The target is an ABC transporter from Actinomycetes, possibly a single domain of it.

Target sequence: MLTEADDDEVRAALRDTGTQQWADIPVDQLSGGQRQRVRLALALAQDAPVLLLDEPTTYLDVRHQLEVLDLIRRLQHERSLTVVAVLHDLTQAVRYSDRVVALRHGRVHAEGAPQDVVDTALLRDVYGVRGRVWHDELSGLVCTFDGVSEMD

Starting minibinder: RTEEIVDKAEEFFENGEDPDEHFRDENGKPLFQVDLAPVLKRMRGLTREFLEAVFSDEPQFVLLVQ

In silico complex, binder last:
Amino acid sequence: MLTEADDDEVRAALRDTGTQQWADIPVDQLSGGQRQRVRLALALAQDAPVLLLDEPTTYLDVRHQLEVLDLIRRLQHERSLTVVAVLHDLTQAVRYSDRVVALRHGRVHAEGAPQDVVDTALLRDVYGVRGRVWHDELSGLVCTFDGVSEMD
Amino acid sequence: RTEEIVDKAEEFFENGEDPDEHFRDENGKPLFQVDLAPVLKRMRGLTREFLEAVFSDEPQFVLLVQ
């Protein structure tokens, strides 16, 4: 049961995530994208300083992936959160992050700002692909996946 | 504070307790949001130095890739 102060936080979170219209709908009746936004709203209502997300864009189409990432980044800034997200898709996620930690075999392979961590060696050593990485004036950090390479 | 979060993460990795009860500050407020345990489990076995790097900076967006 929520207190009156908790109700205000819940209403603000629903407003901030654009989920007010689904507030009375059981979560199991929502689409994947709607469900993810509601989960973010519920997390924001807890008003905790750290948000941990496990593959928050998996199974979403490109449009919904970008909408969720945009939402998370905006909330991170507005509420001064630390967000730690596990993602497999570099091309979208690195443009939204301040720091990348690459793991290989359960150990830290590289860590730092996206432009310092994401390079052709990372693509080869962690993802097993050949590719190119550059900075685009409009899109920021961009990488391509040009083919399979042999991992070490 | 970063040290509190890292200390609690190390205790969680050793004990395997309920993350919702374990990760609270001295006032009983949650330190993390929903869906906490899967991300922390991916970090099991990492050094304290690395955990401090993940949780040590100003509010930021950290991406873990694997």
């Amino acid at each position: 049961m929520l207190t009156e102060a908790d109700d205000d936080e819940v209403r603000a979170a629903l407003r901030d995530t654009g989920t007010q219209q689904w507030a009375d709908i059981p979560v199991d009746q929502l689409s994947g994208g709607q469900r993810q936004r509601v989960r973010l709203a519920l997390a924001l209502a807890q008003d905790a300083p750290v948000l941990l997300l496990d593959e928050p864009t998996t199974y979403l189409d490109v449009r919904h992936q970008l909408e969720v990432l945009d939402l998370i980044r905006r909330l991170q800034h507005e509420r001064s959160l630390t967000v730690v997200a596990v993602l497999h898709d570099l091309t979208q996620a690195v443009r939204y992050s301040d720091r990348v930690v690459a793991l290989r075999h359960g150990r830290v392979h590289a860590e730092g700002a996206p432009q310092d961590v994401v390079d052709t060696a990372l693509l080869r050593d962690v993802y097993g692909v050949r590719g190119r990485v550059w900075h685009d004036e409009l899109s920021g950090l961009v990488c391509t996946f040009d083919g399979v390479s042999e991992m070490d | 504070r970063t040290e509190e979060i890292v200390d609690k993460a190390e205790e969680f990795f050793e004990n395997g307790e309920d993350p919702d009860e374990h990760f609270r500050d001295e006032n009983g407020k949650p330190l993390f949001q929903v869906d906490l345990a899967p991300v922390l489990k991916r970090m099991r076995g990492l050094t304290r130095e690395f955990l401090e790097a993940v949780f040590s900076d100003e509010p930021q967006f950290v991406l873990l890739v694997q």

Every structure and binding outcome here is a prediction from a modelled interface, not a measurement.

## Candidate 1

The binder carrying F61R is predicted to underperform the starting sequence. F61, on the binder's strand, nestles against target I72, V83, A85 and Y96. With arginine, the binder cannot be placed reliably, probably because this largely nonpolar pocket accommodates a charge poorly.

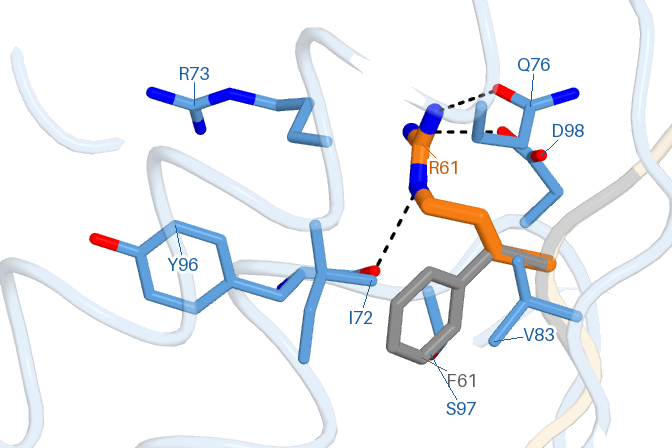
F61R near target I72, V83 and Y96, with the old side chain gray, the new one orange and target residues blue. Only one of the repeated predictions is pictured each time, with dashes for its possible hydrogen bonds; only those that persist from model to model count as bonds in the text.

## Candidate 2

With Q33S/F50E/A53R, the binder's predicted hold is much stronger. In a binder loop, S33 keeps glutamine's backbone pairing with target V50 and extends it to L52. On helix 3, E50 trades phenylalanine's contact with target V101 for a salt bridge to R107 and a hydrogen bond to the V108 backbone, while binder R53 adds a bridge to target E111. The contributions cannot be separated, and this variant becomes the parent sequence.

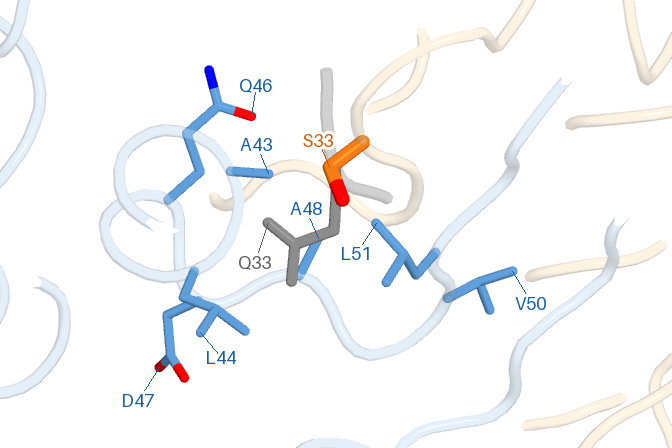
Q33S beside target A43, A48 and V50.

## Candidate 3

Modelled binding of F32L/D35R falls far below the parent sequence. In the parent's loop, F32 rests on target V50 and L52, and D35 forms a salt bridge with target R39. The variant has no dependable bound structure, plausibly because two arginines now repel each other.

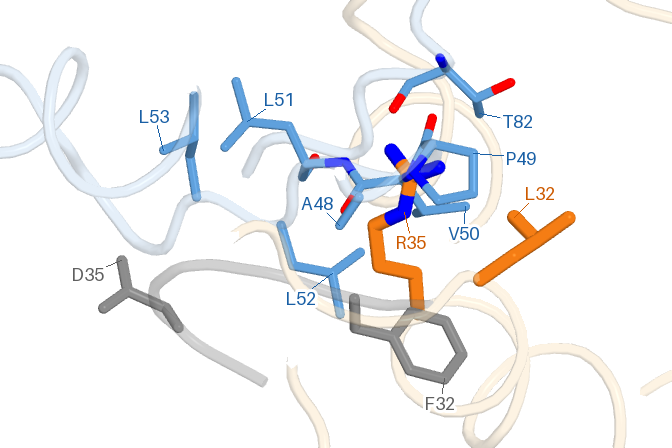
F32L/D35R laid onto the parent's pose, near target V50, L52 and L53.

## Candidate 4

With F32L alone, the computed interaction gains strength, and the edit is kept. Leucine touches target V50 and L52 just as phenylalanine does, so these contacts leave the gain unexplained. The result points to D35R as the liability in the previous candidate.

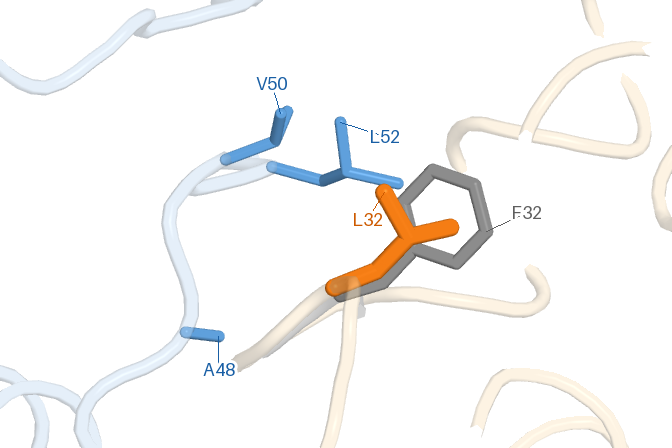
F32L against target A48, V50 and L52.

## Candidate 5

In the L31W/S33V variant, the predicted interaction is greatly weakened. Binder L31 and S33 hydrogen-bond through their backbones to target V50, and S33 also to L52, whereas the replacements only graze the target. The bulkier pair may push the loop out of alignment with this strand.

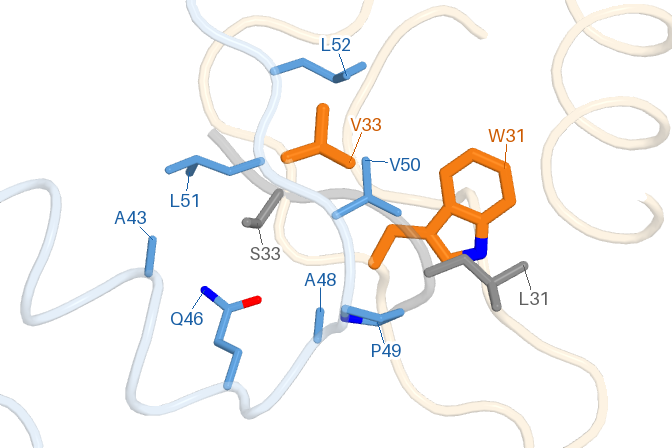
L31W/S33V along target A48, V50 and L52.

## Candidate 6

The binder carrying Q66F is expected to bind far less well than the parent sequence. Its last residue keeps contact with target L103 and adds V86, but distant binder L31 loses its backbone bond to target V50. Losses along that loop may outweigh the local gain.

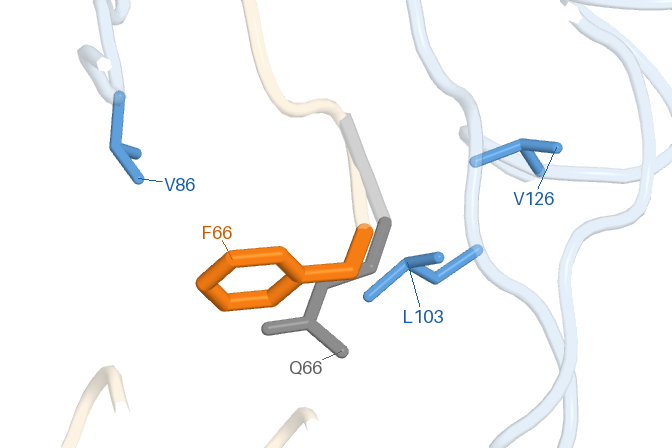
Q66F near target V86, L103 and V126.

## Candidate 7

With V34G/L63A, the modelled hold is stronger, and both edits join the parent sequence. G34 largely gives up valine's packing against target A43, L51 and L53. A63 keeps target A93 but releases L87, V94 and V100. Meanwhile, binder S33 and L64 gain hydrogen bonds to the target backbone at A43 and L87, respectively. One or both smaller residues may let the main chain settle better.

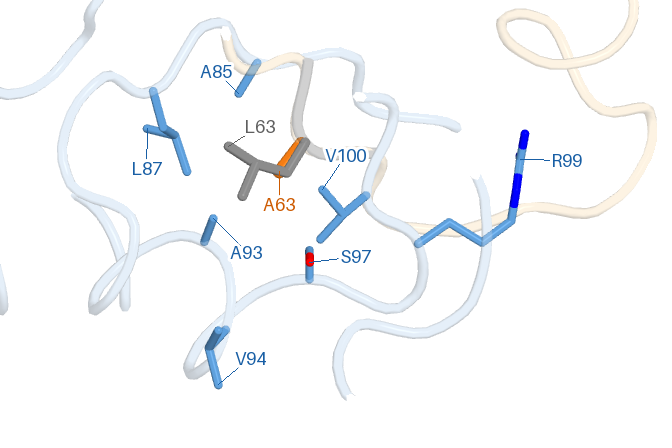
L63A among target L87, A93, V94 and V100.

## Candidate 8

Predicted binding of H22L/L36Q/E50Q parallels the parent sequence, which stays unchanged. Binder positions 22 and 36 make little or no target contact either way. Q50 still touches target V108 but loses the R107 salt bridge, suggesting that this charge pair is dispensable.

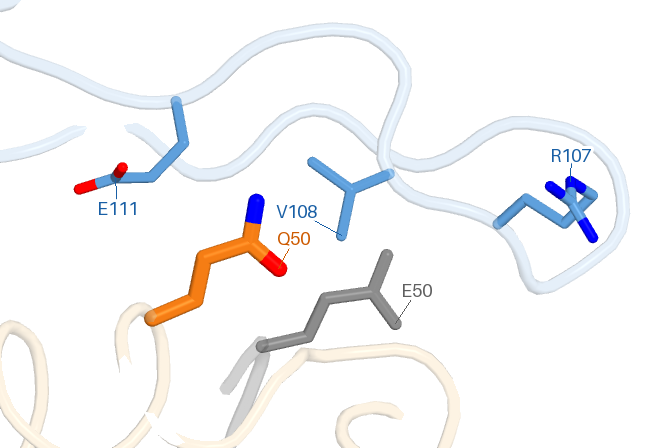
E50Q beside target R107, V108 and E111.

## Candidate 9

The E50V variant keeps the computed strength of the parent sequence and is not adopted. Valine leaves glutamate's partners, target R107 and V108, for V101 and E111. The new packing may offset the lost polar bonds.

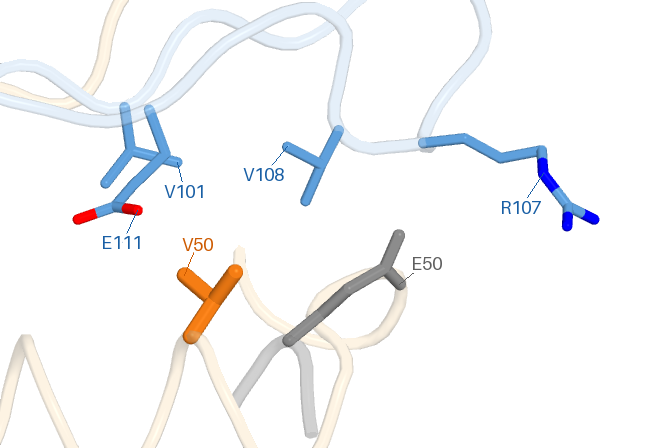
E50V near target V101, R107 and E111.

## Candidate 10

In the L32W/E50D variant, the predicted interaction is weakened. Tryptophan, like leucine, lies against only target V50. The shorter aspartate loses the bridge to target R107 and scarcely reaches V108. Since other variants lose that bridge harmlessly, tryptophan is a suspect, though neither edit is isolated.

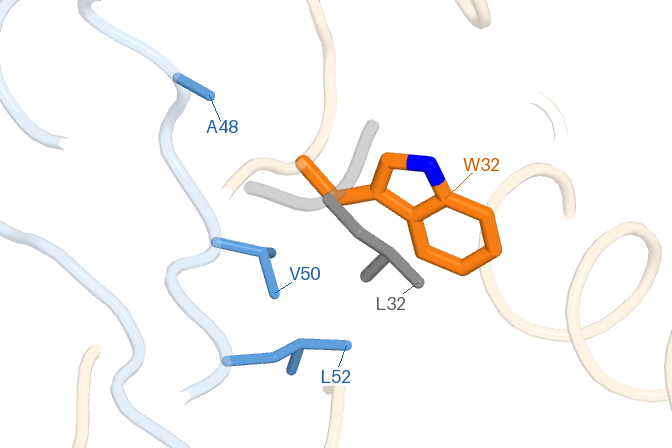
L32W beside target A48, V50 and L52.

## Candidate 11

The binder carrying L32W/G45D/V65R underperforms the parent sequence in modelled binding. W32 stays on target V50, and D45 meets target G106, which glycine only skims. R65 retains its backbone pairing but leaves target V100 and A102 for H88. That lost nonpolar packing may cost something, as may the recurring L32W.

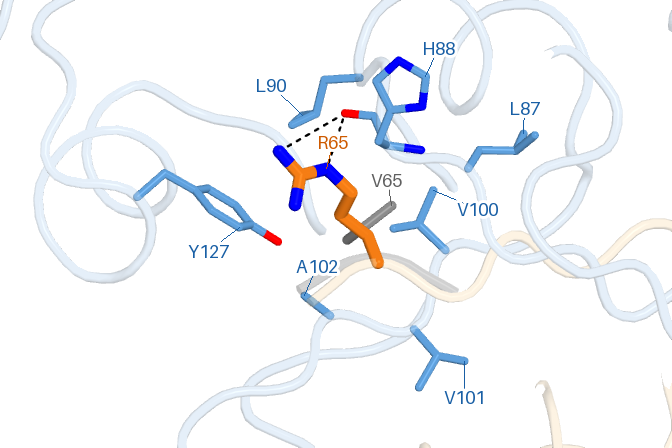
V65R among target H88, V100, A102 and Y127.

## Candidate 12

With L31E/D35E/E50P, the predicted hold is essentially unchanged, and the parent sequence stands. Binder position 31 remains peripheral, and P50 drops the bridge to target R107. E35 preserves aspartate's salt bridge to target R39 and its bonds to the L52 and D54 backbones, so either acid appears to serve.

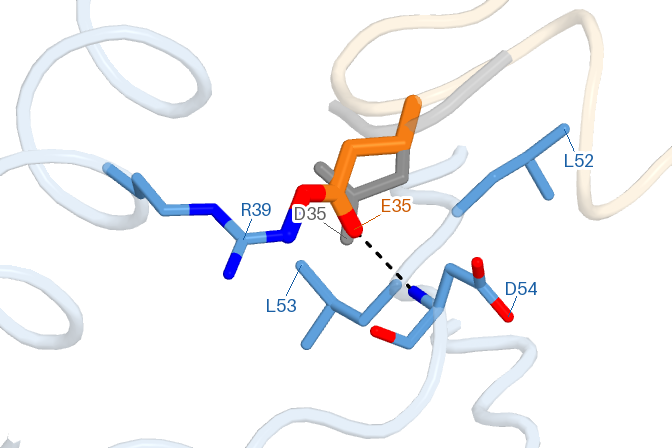
D35E beside target R39, L52 and D54.

## Candidate 13

Computed binding of G34E/V39Y/Q60N trails the parent sequence by a wide margin. E34 settles against target Q46, while neighbouring binder S33 loses hydrogen bonds to target A43 and L52. On helix 2, Y39 forfeits valine's contacts with target L52, L53 and V86. N60 keeps its backbone pairing but loses target R99. Added bulk at binder position 34 or 39 is a plausible cause.

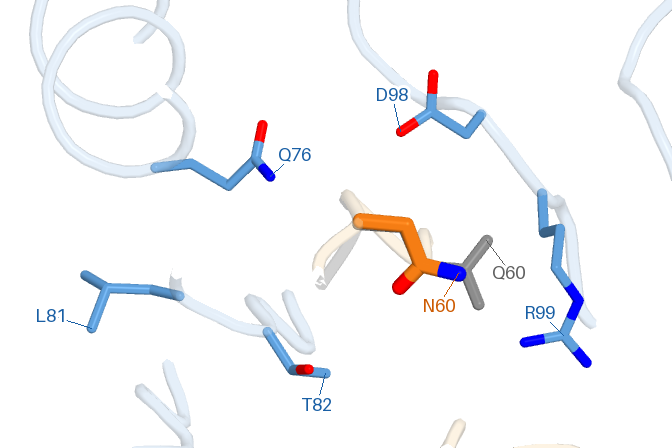
Q60N near target L81, D98 and R99.

## Candidate 14

The A63V interaction is predicted to be about as strong as the parent's, and alanine stays. Valine keeps the backbone bonds and adds target L87 and S97 to the A93 contact. There seems to be room here, but little reward for filling it.

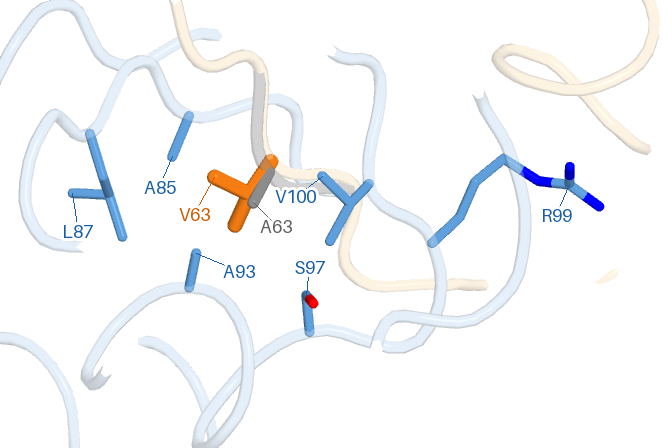
A63V among target L87, A93 and S97.

## Candidate 15

In the R42V/V65W variant, the modelled interaction is preserved, and neither edit is retained. V42 surrenders salt bridges to target D54 and E55 while gaining L103. W65 exchanges target V100 and A102 for H88 and L90. The edits could each be neutral or could cancel.

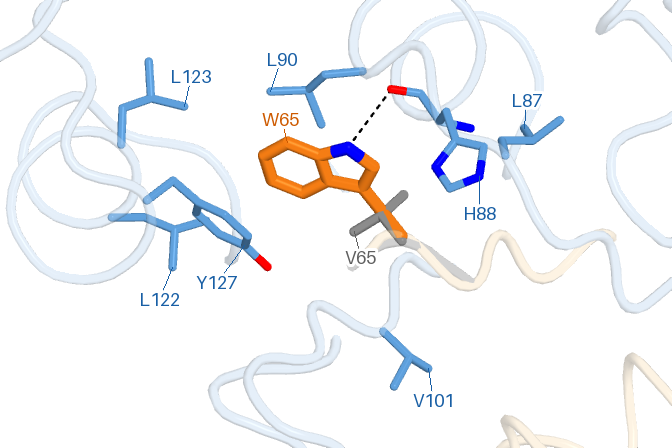
V65W near target H88, L90 and Y127.

## Candidate 16

The binder carrying S33M matches the parent sequence in predicted binding, so serine stays. Methionine reaches further, to target L44, L51 and L81, but lacks serine's hydrogen bond to A43. Backbone pairing with target V50 and L52 persists and may matter more than side-chain size.

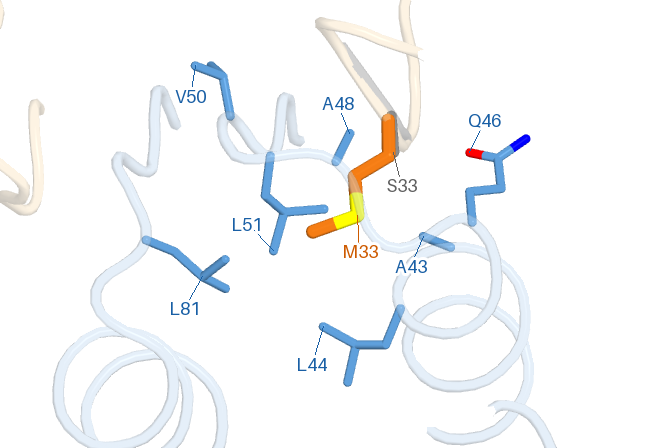
S33M among target A43, L44, L51 and L81.

## Candidate 17

With V65F, the expected hold is weaker. The ring keeps target Y127 and spreads over L87 through L90 and A93, but abandons valine's partners V100 and A102. The broader contact apparently fails to replace valine's fit, although tryptophan makes a similar move without net loss alongside R42V.

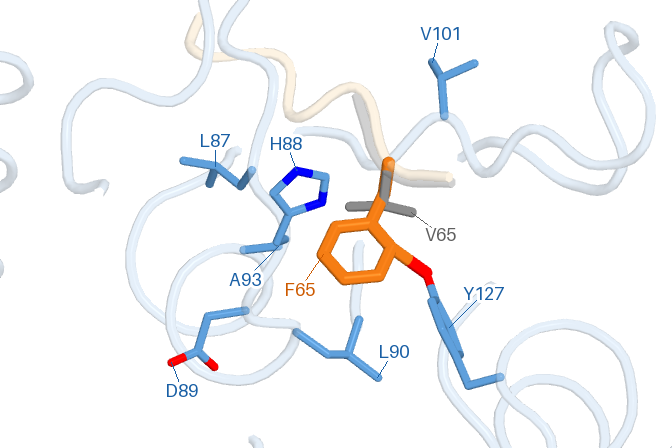
V65F beside target L87, H88, L90 and Y127.

## Candidate 18

Modelled binding of A63V/V65I is level with the parent sequence, which is retained. V63 again adds target L87 and S97. I65 preserves valine's contacts with target V100, A102 and Y127, consistent with their similar branched shapes.

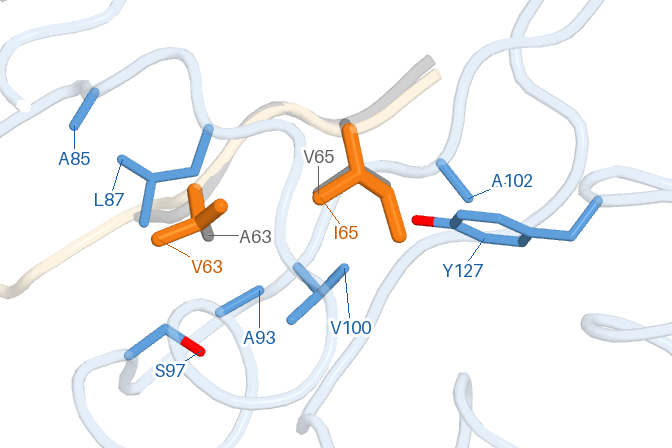
A63V/V65I near target A93, V100, A102 and Y127.

## The resulting design

Candidate 7 is the best overall. It carries F32L/Q33S/V34G/F50E/A53R/L63A and is predicted to bind far better than the start.

Final sequence: RTEEIVDKAEEFFENGEDPDEHFRDENGKPLLSGDLAPVLKRMRGLTREELERVFSDEPQFVALVQ

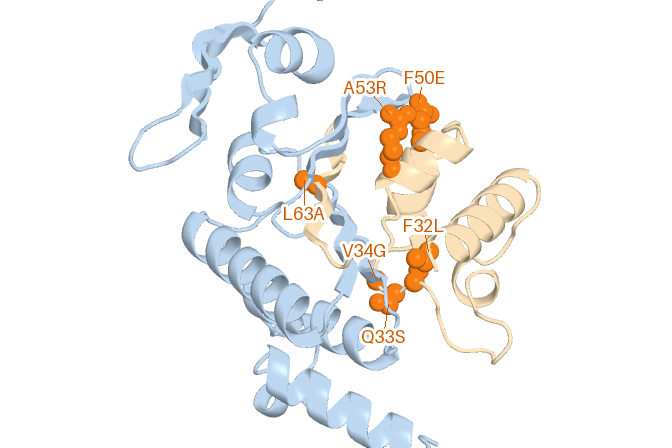
The final complex, with the target pale blue, the binder pale orange and side chains that differ from the start as orange spheres.

## What the predictions favor

The predictions favor two binder segments that pair with the target's backbone: loop 32–35 along target V50–D54, and strand 60–65 between target L81–L87 and D98–L103.

In the binder loop, they favor leucine over aromatics at 32, serine or methionine at 33, and an acid at 35 facing target R39. Glycine at 34 does well together with alanine at 63. On the binder strand, they favor phenylalanine in the pocket at 61, alanine or valine at 63, and valine or isoleucine at 65. On the helices, the best design keeps a compact nonpolar V39 and gains R53 as part of a group, while position 50 tolerates varied chemistry.

The predictions argue against F61R, V65F, Q66F and, by inference, D35R. L31W/S33V and G34E/V39Y/Q60N are strongly disfavored as sets. Extra side-chain contact alone brings little predicted benefit, and several of the largest losses coincide with disrupted backbone pairing in the loop.